A minibinder for a Streptomyces AMP-binding enzyme, one substitution at a time

The target is an AMP-binding enzyme from Streptomyces, possibly a single domain of it: MHYLGRTDRQVKVGGVRIELGEIEAALSRHPRIESCAVCVSDDAGRAELVAHYVASEELRTDDLRDHLVAALPADMVPKRWVRLAALPLTGNGKVDHRSLPGRQDRAAAP

The starting design is an 80-residue minibinder: SPINSVFDLLVYLSEYAFDFKKENPEYISSKILQKIAAGIYAMIYEDDVEESKNYEEDYEKYKAKLEARLKAAVEAAKAQ

Co-folded model of the target and the binder:
């Protein structure tokens, strides 16, 4: 039986359609990453990918990038990397994107 | 001030947690650190800190709670 799940985490970055879950899956296969969440942040009207990860040690950005480029197109490799002690979770155990920098227009309330 | 959002708060609390683990490597595992940090983050969301007017004061409040839980975990580990 095949999953025909909804794709609710697709974004456009630089005109390229990107599934954030695919990046997270590839990143989760890194032996030193315990959990991760990838978001899109709006930086001066430019969408960019930001990866948040939990690991027992700080990882070099070059190592993280090299891991992903082996499995993903270059357009899907995050440019910003943030280490956290845990991922923020909602009451139902899902990643709470409200507090990650990928929330567009959060700080721009009139 | 350098703390201007809930995200900044999480980053600074994480760095405190990492420093604490570095000073207590035999008692605080990565799994324990994650569990404790996640609990503190849950309090932040329940307290609706996103509407905070003083994130630096919030940092001190949640750092104190984080520290207390980490110290309790060290004491529990020593008792085994």
């Amino acid at each position: 039986m095949h999953y025909l799940g909804r794709t609710d985490r697709q974004v456009k970055v630089g005109g390229v359609r990107i599934e954030l879950g695919e990046i997270e899956a590839a990143l989760s296969r890194h032996p030193r990453i315990e959990s991760c969440a990838v978001c899109v942040s709006d930086d001066a009207g430019r969408a960019e990918l930001v990866a948040h990860y939990v690991a027992s040690e700080e990882l070099r950005t070059d190592d993280l990038r090299d891991h992903l480029v082996a499995a993903l197109p270059a357009d899907m490799v995050p440019k910003r990397w943030v280490r956290l002690a845990a991922l923020p979770l909602t009451g139902n155990g899902k990643v709470d994107h409200r507090s990650l920098p990928g929330r567009q227009d959060r700080a721009a309330a009139p | 001030s350098p703390i201007n959002s809930v995200f900044d708060l999480l980053v600074y609390l994480s760095e405190y947690a990492f420093d604490f683990k570095k000073e207590n490597p035999e008692y605080i595992s990565s799994k324990i650190l994650q569990k404790i940090a996640a609990g503190i983050y849950a309090m932040i969301y329940e307290d609706d800190v996103e509407e905070s007017k003083n994130y630096e004061e919030d940092y001190e409040k949640y750092k104190a709670k984080l520290e207390a839980r980490l110290k309790a975990a060290v004491e529990a580990a020593k008792a085994q």

Two binder helices lie against the target. On the first, V6 touches target S99, F7 nestles among H52, V82, L100 and P101, and L10 meets P88. Further along, S14 and F18 cover the target's R83 to A85 stretch. On the second helix, S30 touches target S56, Q34 reaches target E34 and V54, A37 faces A85, and Y41 rests on A86 and P88. Binder E50, in a loop, forms a salt bridge with target R103.

All structures here are computed, and every effect on binding is an estimate that no experiment has checked. Each trial makes one substitution in the incumbent, the best design so far, and is judged against it.

Trial 1. What does Y41W do on the binder's second helix?

Prediction: Computed binding goes up. Tryptophan keeps the tyrosine's contacts with target A86 and P88 and adds a hydrogen bond to the A86 backbone. Its ring NH is probably well placed to donate to a carbonyl while the broad ring covers the nonpolar loop. The gain comes even though binder V6 leaves target S99 and binder E50 loses its salt bridge. Y41W is carried forward.

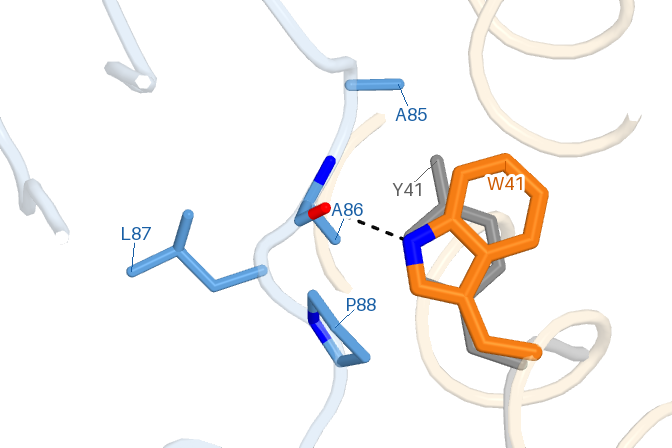
Y41W beside target A86 and P88, with the old side chain gray, the new one orange and target residues blue. Only one of the repeated predictions is pictured each time, with dashes for its possible hydrogen bonds; some don't hold up in repeat predictions, and the text doesn't count them.

Trial 2. How does Y12F, which removes a hydroxyl from the first helix, fare?

Prediction: It is predicted to be tolerated, with no real change. Neither ring holds a steady contact with the target, which may be why the hydroxyl matters little. Elsewhere, binder V6 regains target S99, and binder Y45 trades target P88 and S99 for D96 and R98. The incumbent stays.

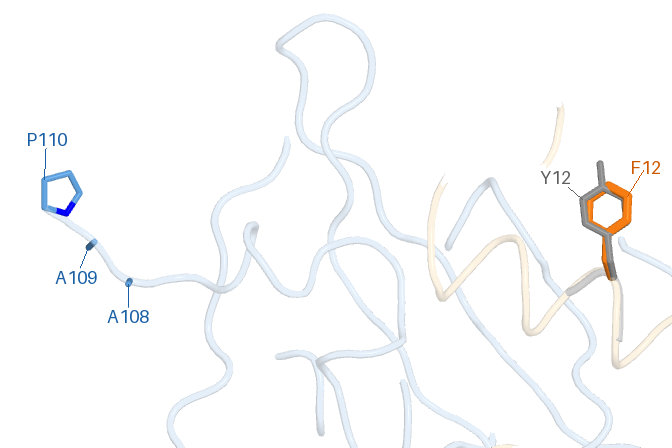
Y12F with target A108, A109 and P110.

Trial 3. What follows from S14Q, a longer polar side chain on the first helix?

Prediction: A large predicted loss. The serine sits against target L84 and A85 and hydrogen-bonds to the A85 backbone. With glutamine, the binder cannot be placed reliably, so there are no new contacts to read. The longer side chain may not fit so close to the target's main chain.

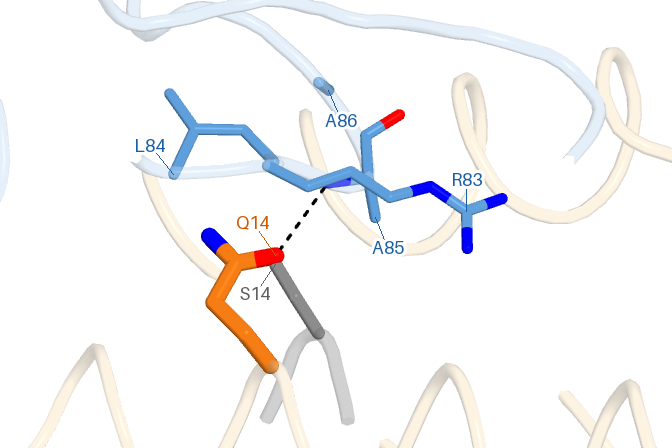
S14Q with target R83 to A86.

Trial 4. And the shorter, charged side chain of S14D?

Prediction: Computed binding drops sharply, again without a dependable pose. Aspartate normally cannot donate a hydrogen bond as serine can, and it would plausibly bring a charge against target L84 and the nearby backbone carbonyls.

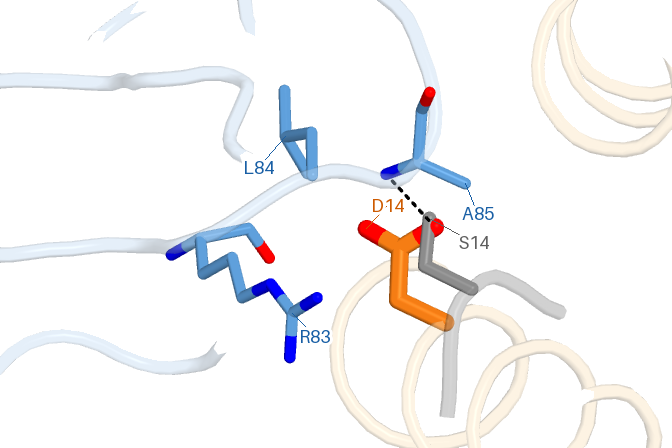
S14D with target R83, L84 and A85.

Trial 5. What is the effect of A37L on the second helix?

Prediction: It is predicted to be severely damaging. The binder's alanine touches target A85, whereas the leucine variant has no trustworthy placement. A methyl group may be all the space between helix and target allows.

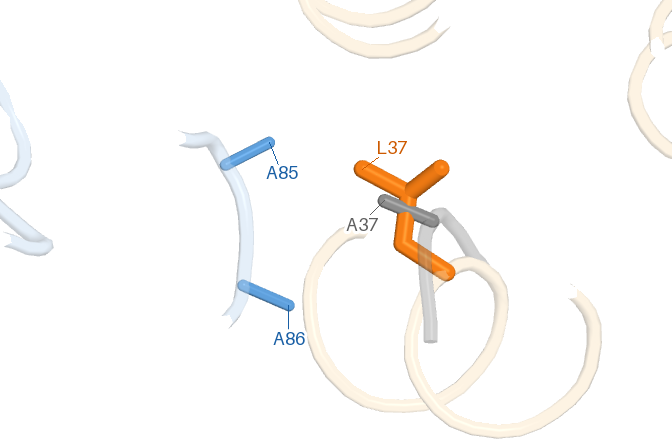
A37L with target A85 and A86.

Trial 6. How does S30Y, a ring in place of a serine on the second helix, compare?

Prediction: It underperforms in silico. In the incumbent, S30 touches target S56 and hydrogen-bonds to target E34. Tyrosine spreads over target V54, A55 and S56 and bonds to the A55 backbone, but target E34 loses its bonds to both binder positions 30 and 34. Binder Y45 also gives up target P88 and its bond to S99, while meeting R98. The wider coverage apparently fails to repay these losses.

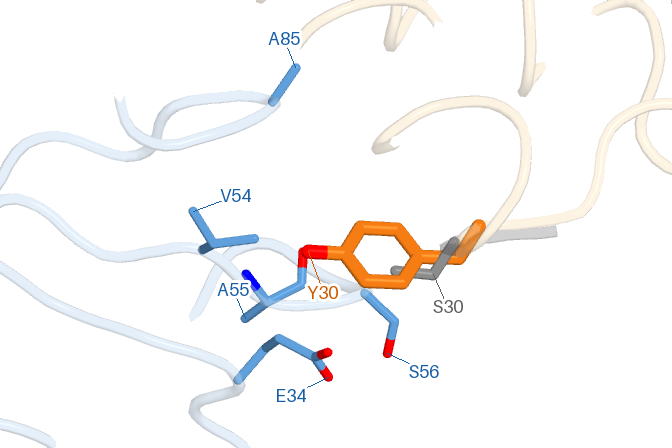
S30Y with target E34, V54, A55 and S56.

Trial 7. What happens with F18K on the first helix?

Prediction: Computed binding falls steeply. The phenylalanine lies across target R83, L84 and A85, and with lysine no reliable pose emerges. A flexible chain is likely a poor stand-in for a flat ring, and its positive charge may sit badly beside target R83.

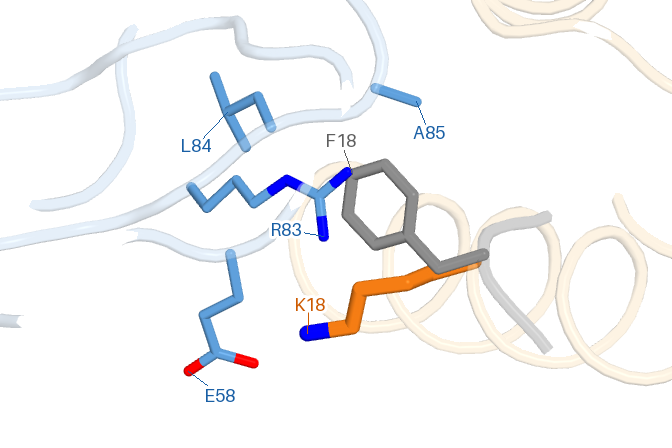
F18K with target E58, R83, L84 and A85.

Trial 8. What about F18Y at the same position?

Prediction: Computed binding is essentially unchanged. Tyrosine covers the same target residues and adds hydrogen bonds to the backbone of A55 and L84. These may only repay the cost of taking the hydroxyl out of water. The incumbent keeps F18.

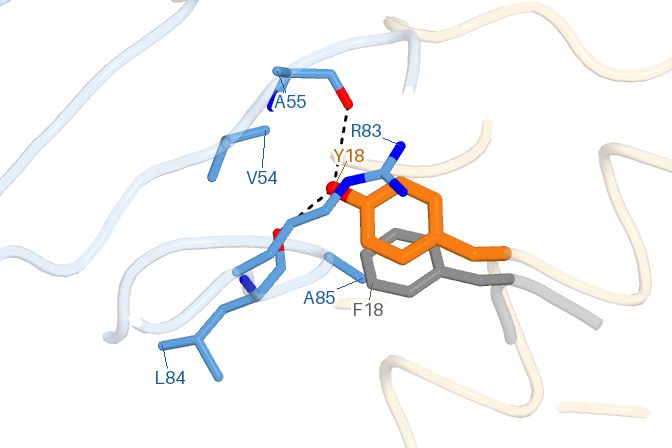
F18Y with target A55, R83, L84 and A85.

Trial 9. And F18V, with its branched aliphatic side chain?

Prediction: A large predicted loss. Valine touches target R83 but no longer reaches L84 or A85. Binder S30 also leaves target S56, and binder Y45 loses P88 and its bond to S99. Taken together, the variants at position 18 suggest a need for the reach and flat face of an aromatic ring.

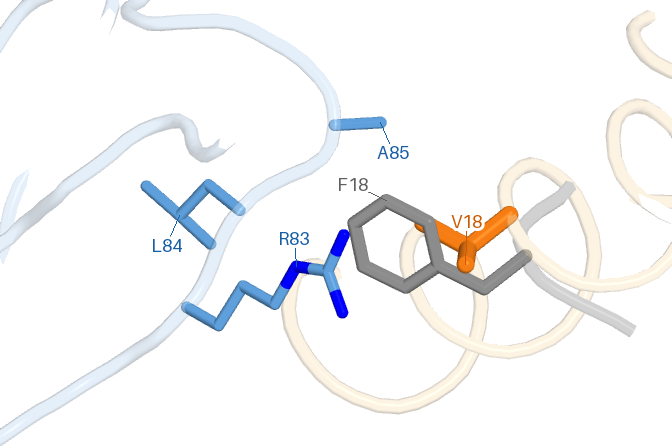
F18V with target R83, L84 and A85.

Trial 10. Where does D8Y, on the first helix, leave the design?

Prediction: It underperforms badly in silico. The aspartate has no steady target contact, while tyrosine touches A108 near the target's C-terminal end. Binder S30 loses its bond to target E34, and binder Y45 leaves P88. These changes do not clearly account for so large a drop.

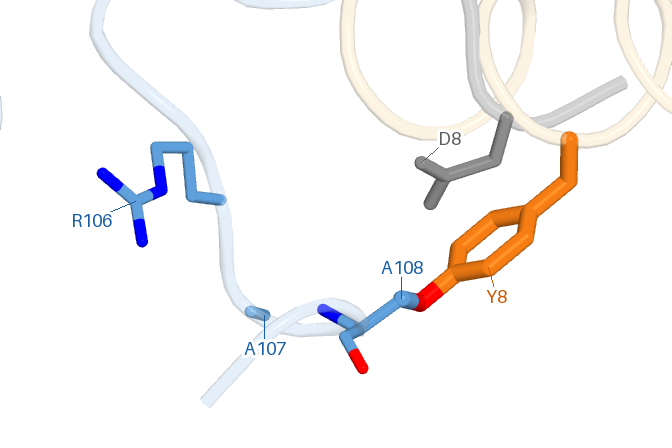
D8Y with target R106, A107 and A108.

Trial 11. What does S14P do?

Prediction: It is predicted to be highly damaging, and the binder finds no convincing position. Proline lacks the hydroxyl for the bond to target A85. Having no backbone NH, it may also distort the binder's first helix.

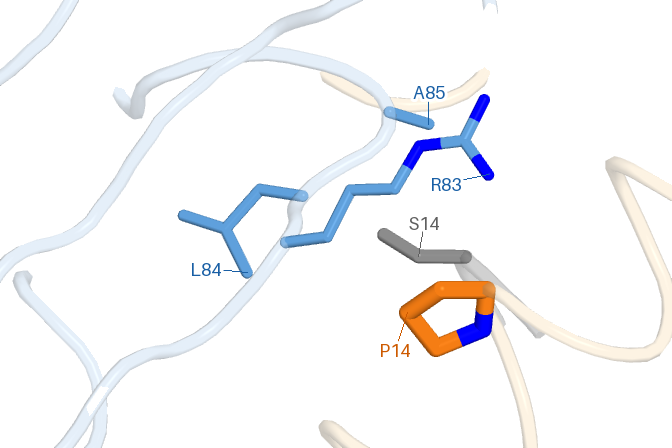
S14P with target R83, L84 and A85.

Trial 12. How does the design respond to A37H?

Prediction: Computed binding goes far down. Histidine still touches target A85, but the pose shifts. Binder W41 loses both its contact and its hydrogen bond with target A86, and binder Y45 leaves P88. W41 now meets target S99, and binder L10 meets L84. As with leucine, bulk seems the likely problem.

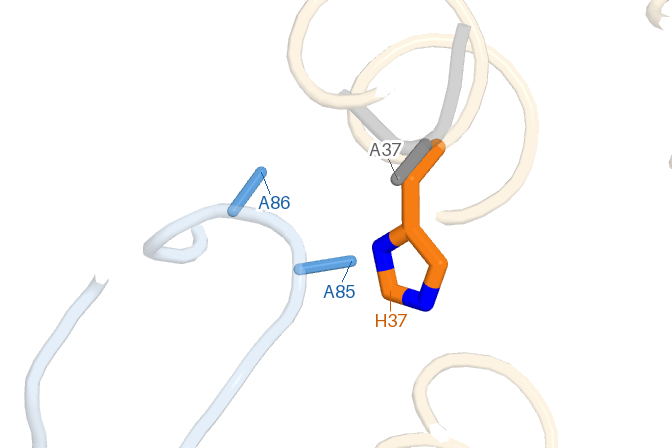
A37H with target A85 and A86.

Trial 13. What comes of D8E, which keeps the charge and adds a methylene?

Prediction: A predicted loss, though smaller than with tyrosine. Neither acid holds a steady target contact, and binder Y45 merely moves its hydrogen bond to the backbone of target S99. The contacts do not explain the preference for aspartate.

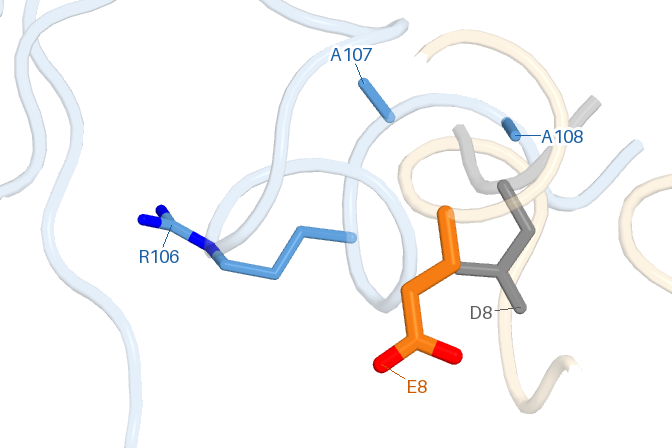
D8E with target R106, A107 and A108.

Trial 14. How does S14T, which keeps the hydroxyl and adds a methyl, perform?

Prediction: It underperforms by a wide margin in silico. Threonine retains the contacts with target L84 and A85, including the backbone hydrogen bond, yet the pose shifts. Binder L10 picks up target P101, and binder Y45 loses its bond to S99. The hydroxyl alone is thus not enough, and even one extra methyl appears to crowd the site.

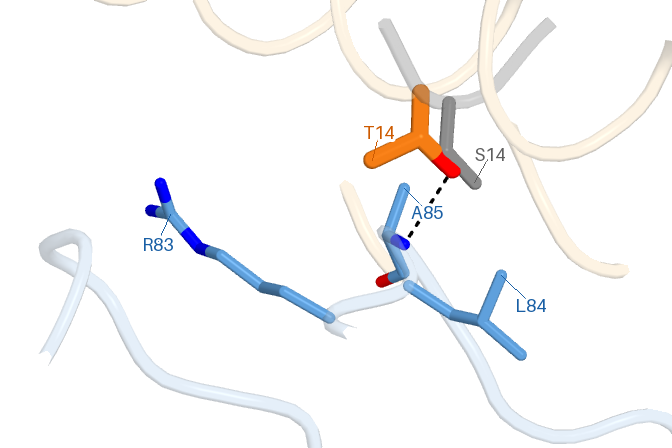
S14T with target R83, L84 and A85.

Trial 15. What is the result of Q34S on the binder's second helix?

Prediction: It is predicted to be advantageous. The glutamine hydrogen-bonds to target E34 and touches V54. Serine gives up both and bonds to the backbone of target A85, while binder Y45 loses its bond to S99. A short side chain bonded to the main chain plausibly pays less in lost flexibility than a long one reaching for another side chain. Q34S joins Y41W in the incumbent.

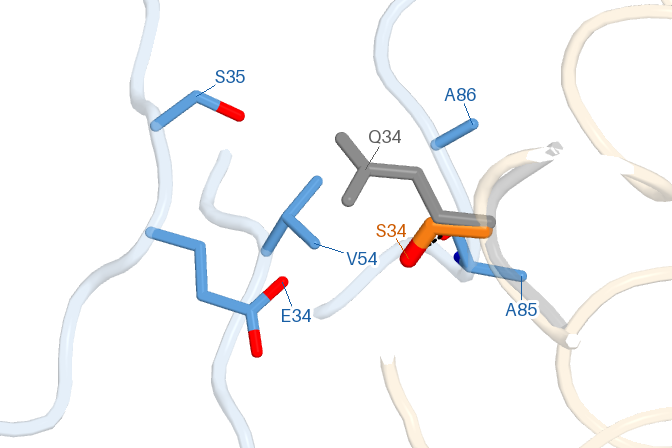
Q34S with target E34, V54 and A85.

Trial 16. What does L10A do on the first helix?

Prediction: Computed binding goes down heavily. Leucine rests against target P88, whereas alanine only grazes L84, and binder S30 loses its bond to target E34. Trimming the side chain probably leaves a gap in the nonpolar part of the interface.

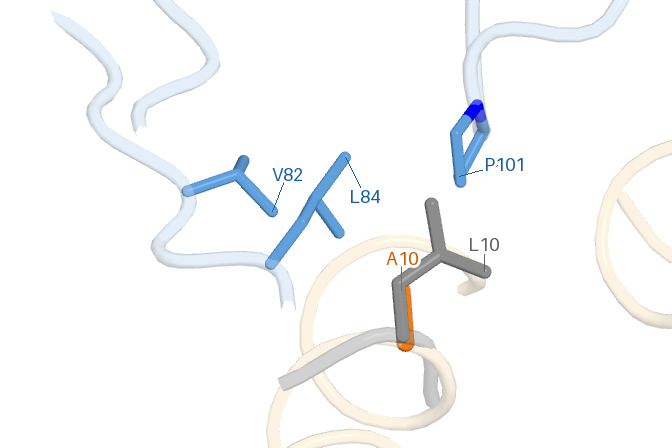
L10A with target V82, L84 and P101, the old binder laid onto the new pose.

Trial 17. How does F7Y, which adds a hydroxyl on the first helix, compare?

Prediction: It outperforms the incumbent in silico. Tyrosine keeps the ring against target H52, L100 and P101, loses the contact with V82, and gains a hydrogen bond to H52. This mostly nonpolar pocket includes a histidine, which seems to give the hydroxyl a well-placed partner. F7Y is carried forward with Y41W and Q34S.

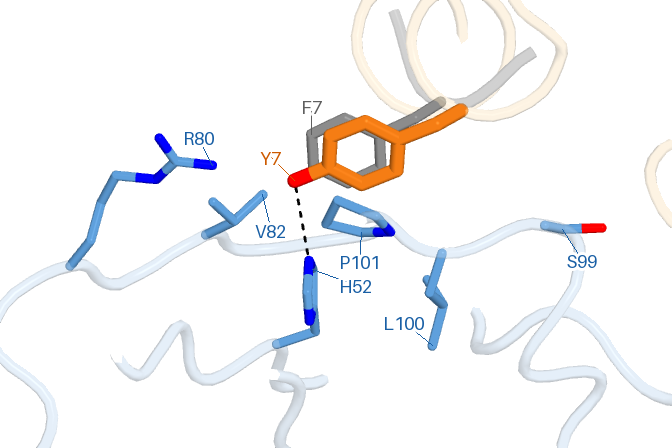
F7Y with target H52, V82, L100 and P101.

Trial 18. What is the effect of S14A?

Prediction: A large predicted loss, with no credible pose. Alanine should fit wherever serine does, but its side chain cannot bond to the backbone of target A85. Alongside the other variants here, this suggests that position 14 needs both the hydroxyl and serine's small size.

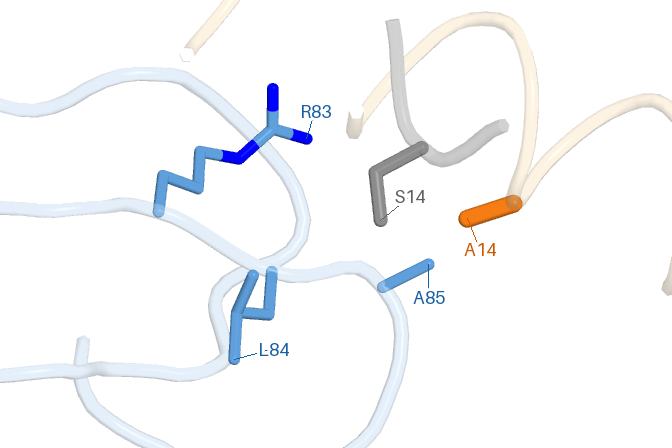
S14A with target R83, L84 and A85.

Trial 19. How does A37L fare now that the incumbent also carries Q34S and F7Y?

Prediction: It is again predicted to be severely damaging. This time leucine is placed against target A85, just as alanine is, and gains no new partner. The contacts alone do not explain the loss, but crowding would fit every substitution tried here.

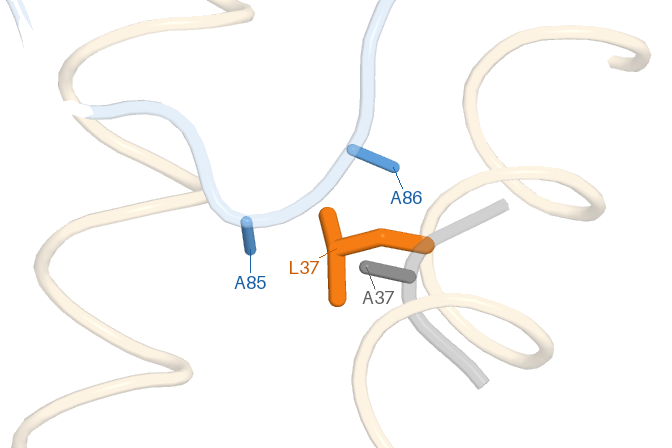
A37L with target A85 and A86.

The best design overall carries F7Y, Q34S and Y41W. It far outperforms the starting design in silico, and its interface is predicted with confidence. Its sequence is: SPINSVYDLLVYLSEYAFDFKKENPEYISSKILSKIAAGIWAMIYEDDVEESKNYEEDYEKYKAKLEARLKAAVEAAKAQ

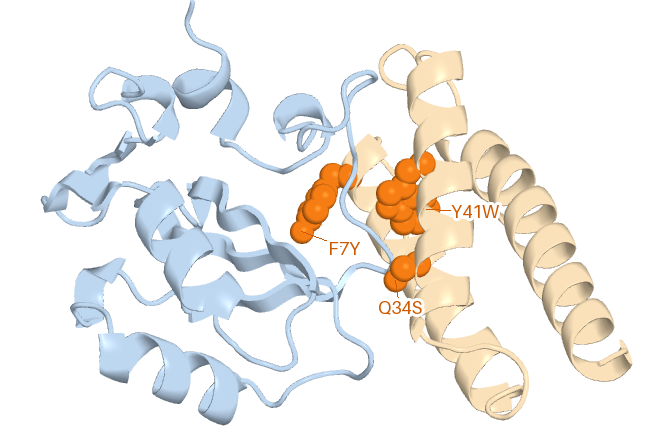
The whole final complex, with the target pale blue, the binder pale orange and the side chains that differ from the start as orange spheres.

The predictions favor a binder that fits closely along target R83 to P88 and hydrogen-bonds to its exposed backbone. Around target A85, they favor small binder residues: serines at 14 and 34 to bond to the main chain, and alanine at 37 for a close fit. Position 14 accepts none of the replacements tried.

Larger side chains are favored around this center. Binder position 18 needs phenylalanine or tyrosine across target R83 to A85, and position 10 does far better with leucine than alanine against P88. Tryptophan at 41 and tyrosine at 7 each combine ring contact with a hydrogen bond, to the target's A86 backbone and H52 respectively. Binder S30 touches target S56, and Y45, whose partners vary between models, finishes against T90 and D96.

The predictions argue against bulk at binder positions 14, 30 and 37, against losing the hydroxyl at 14 or the ring at 18, and against trimming L10. They also favor keeping D8, although it makes no steady contact with the target.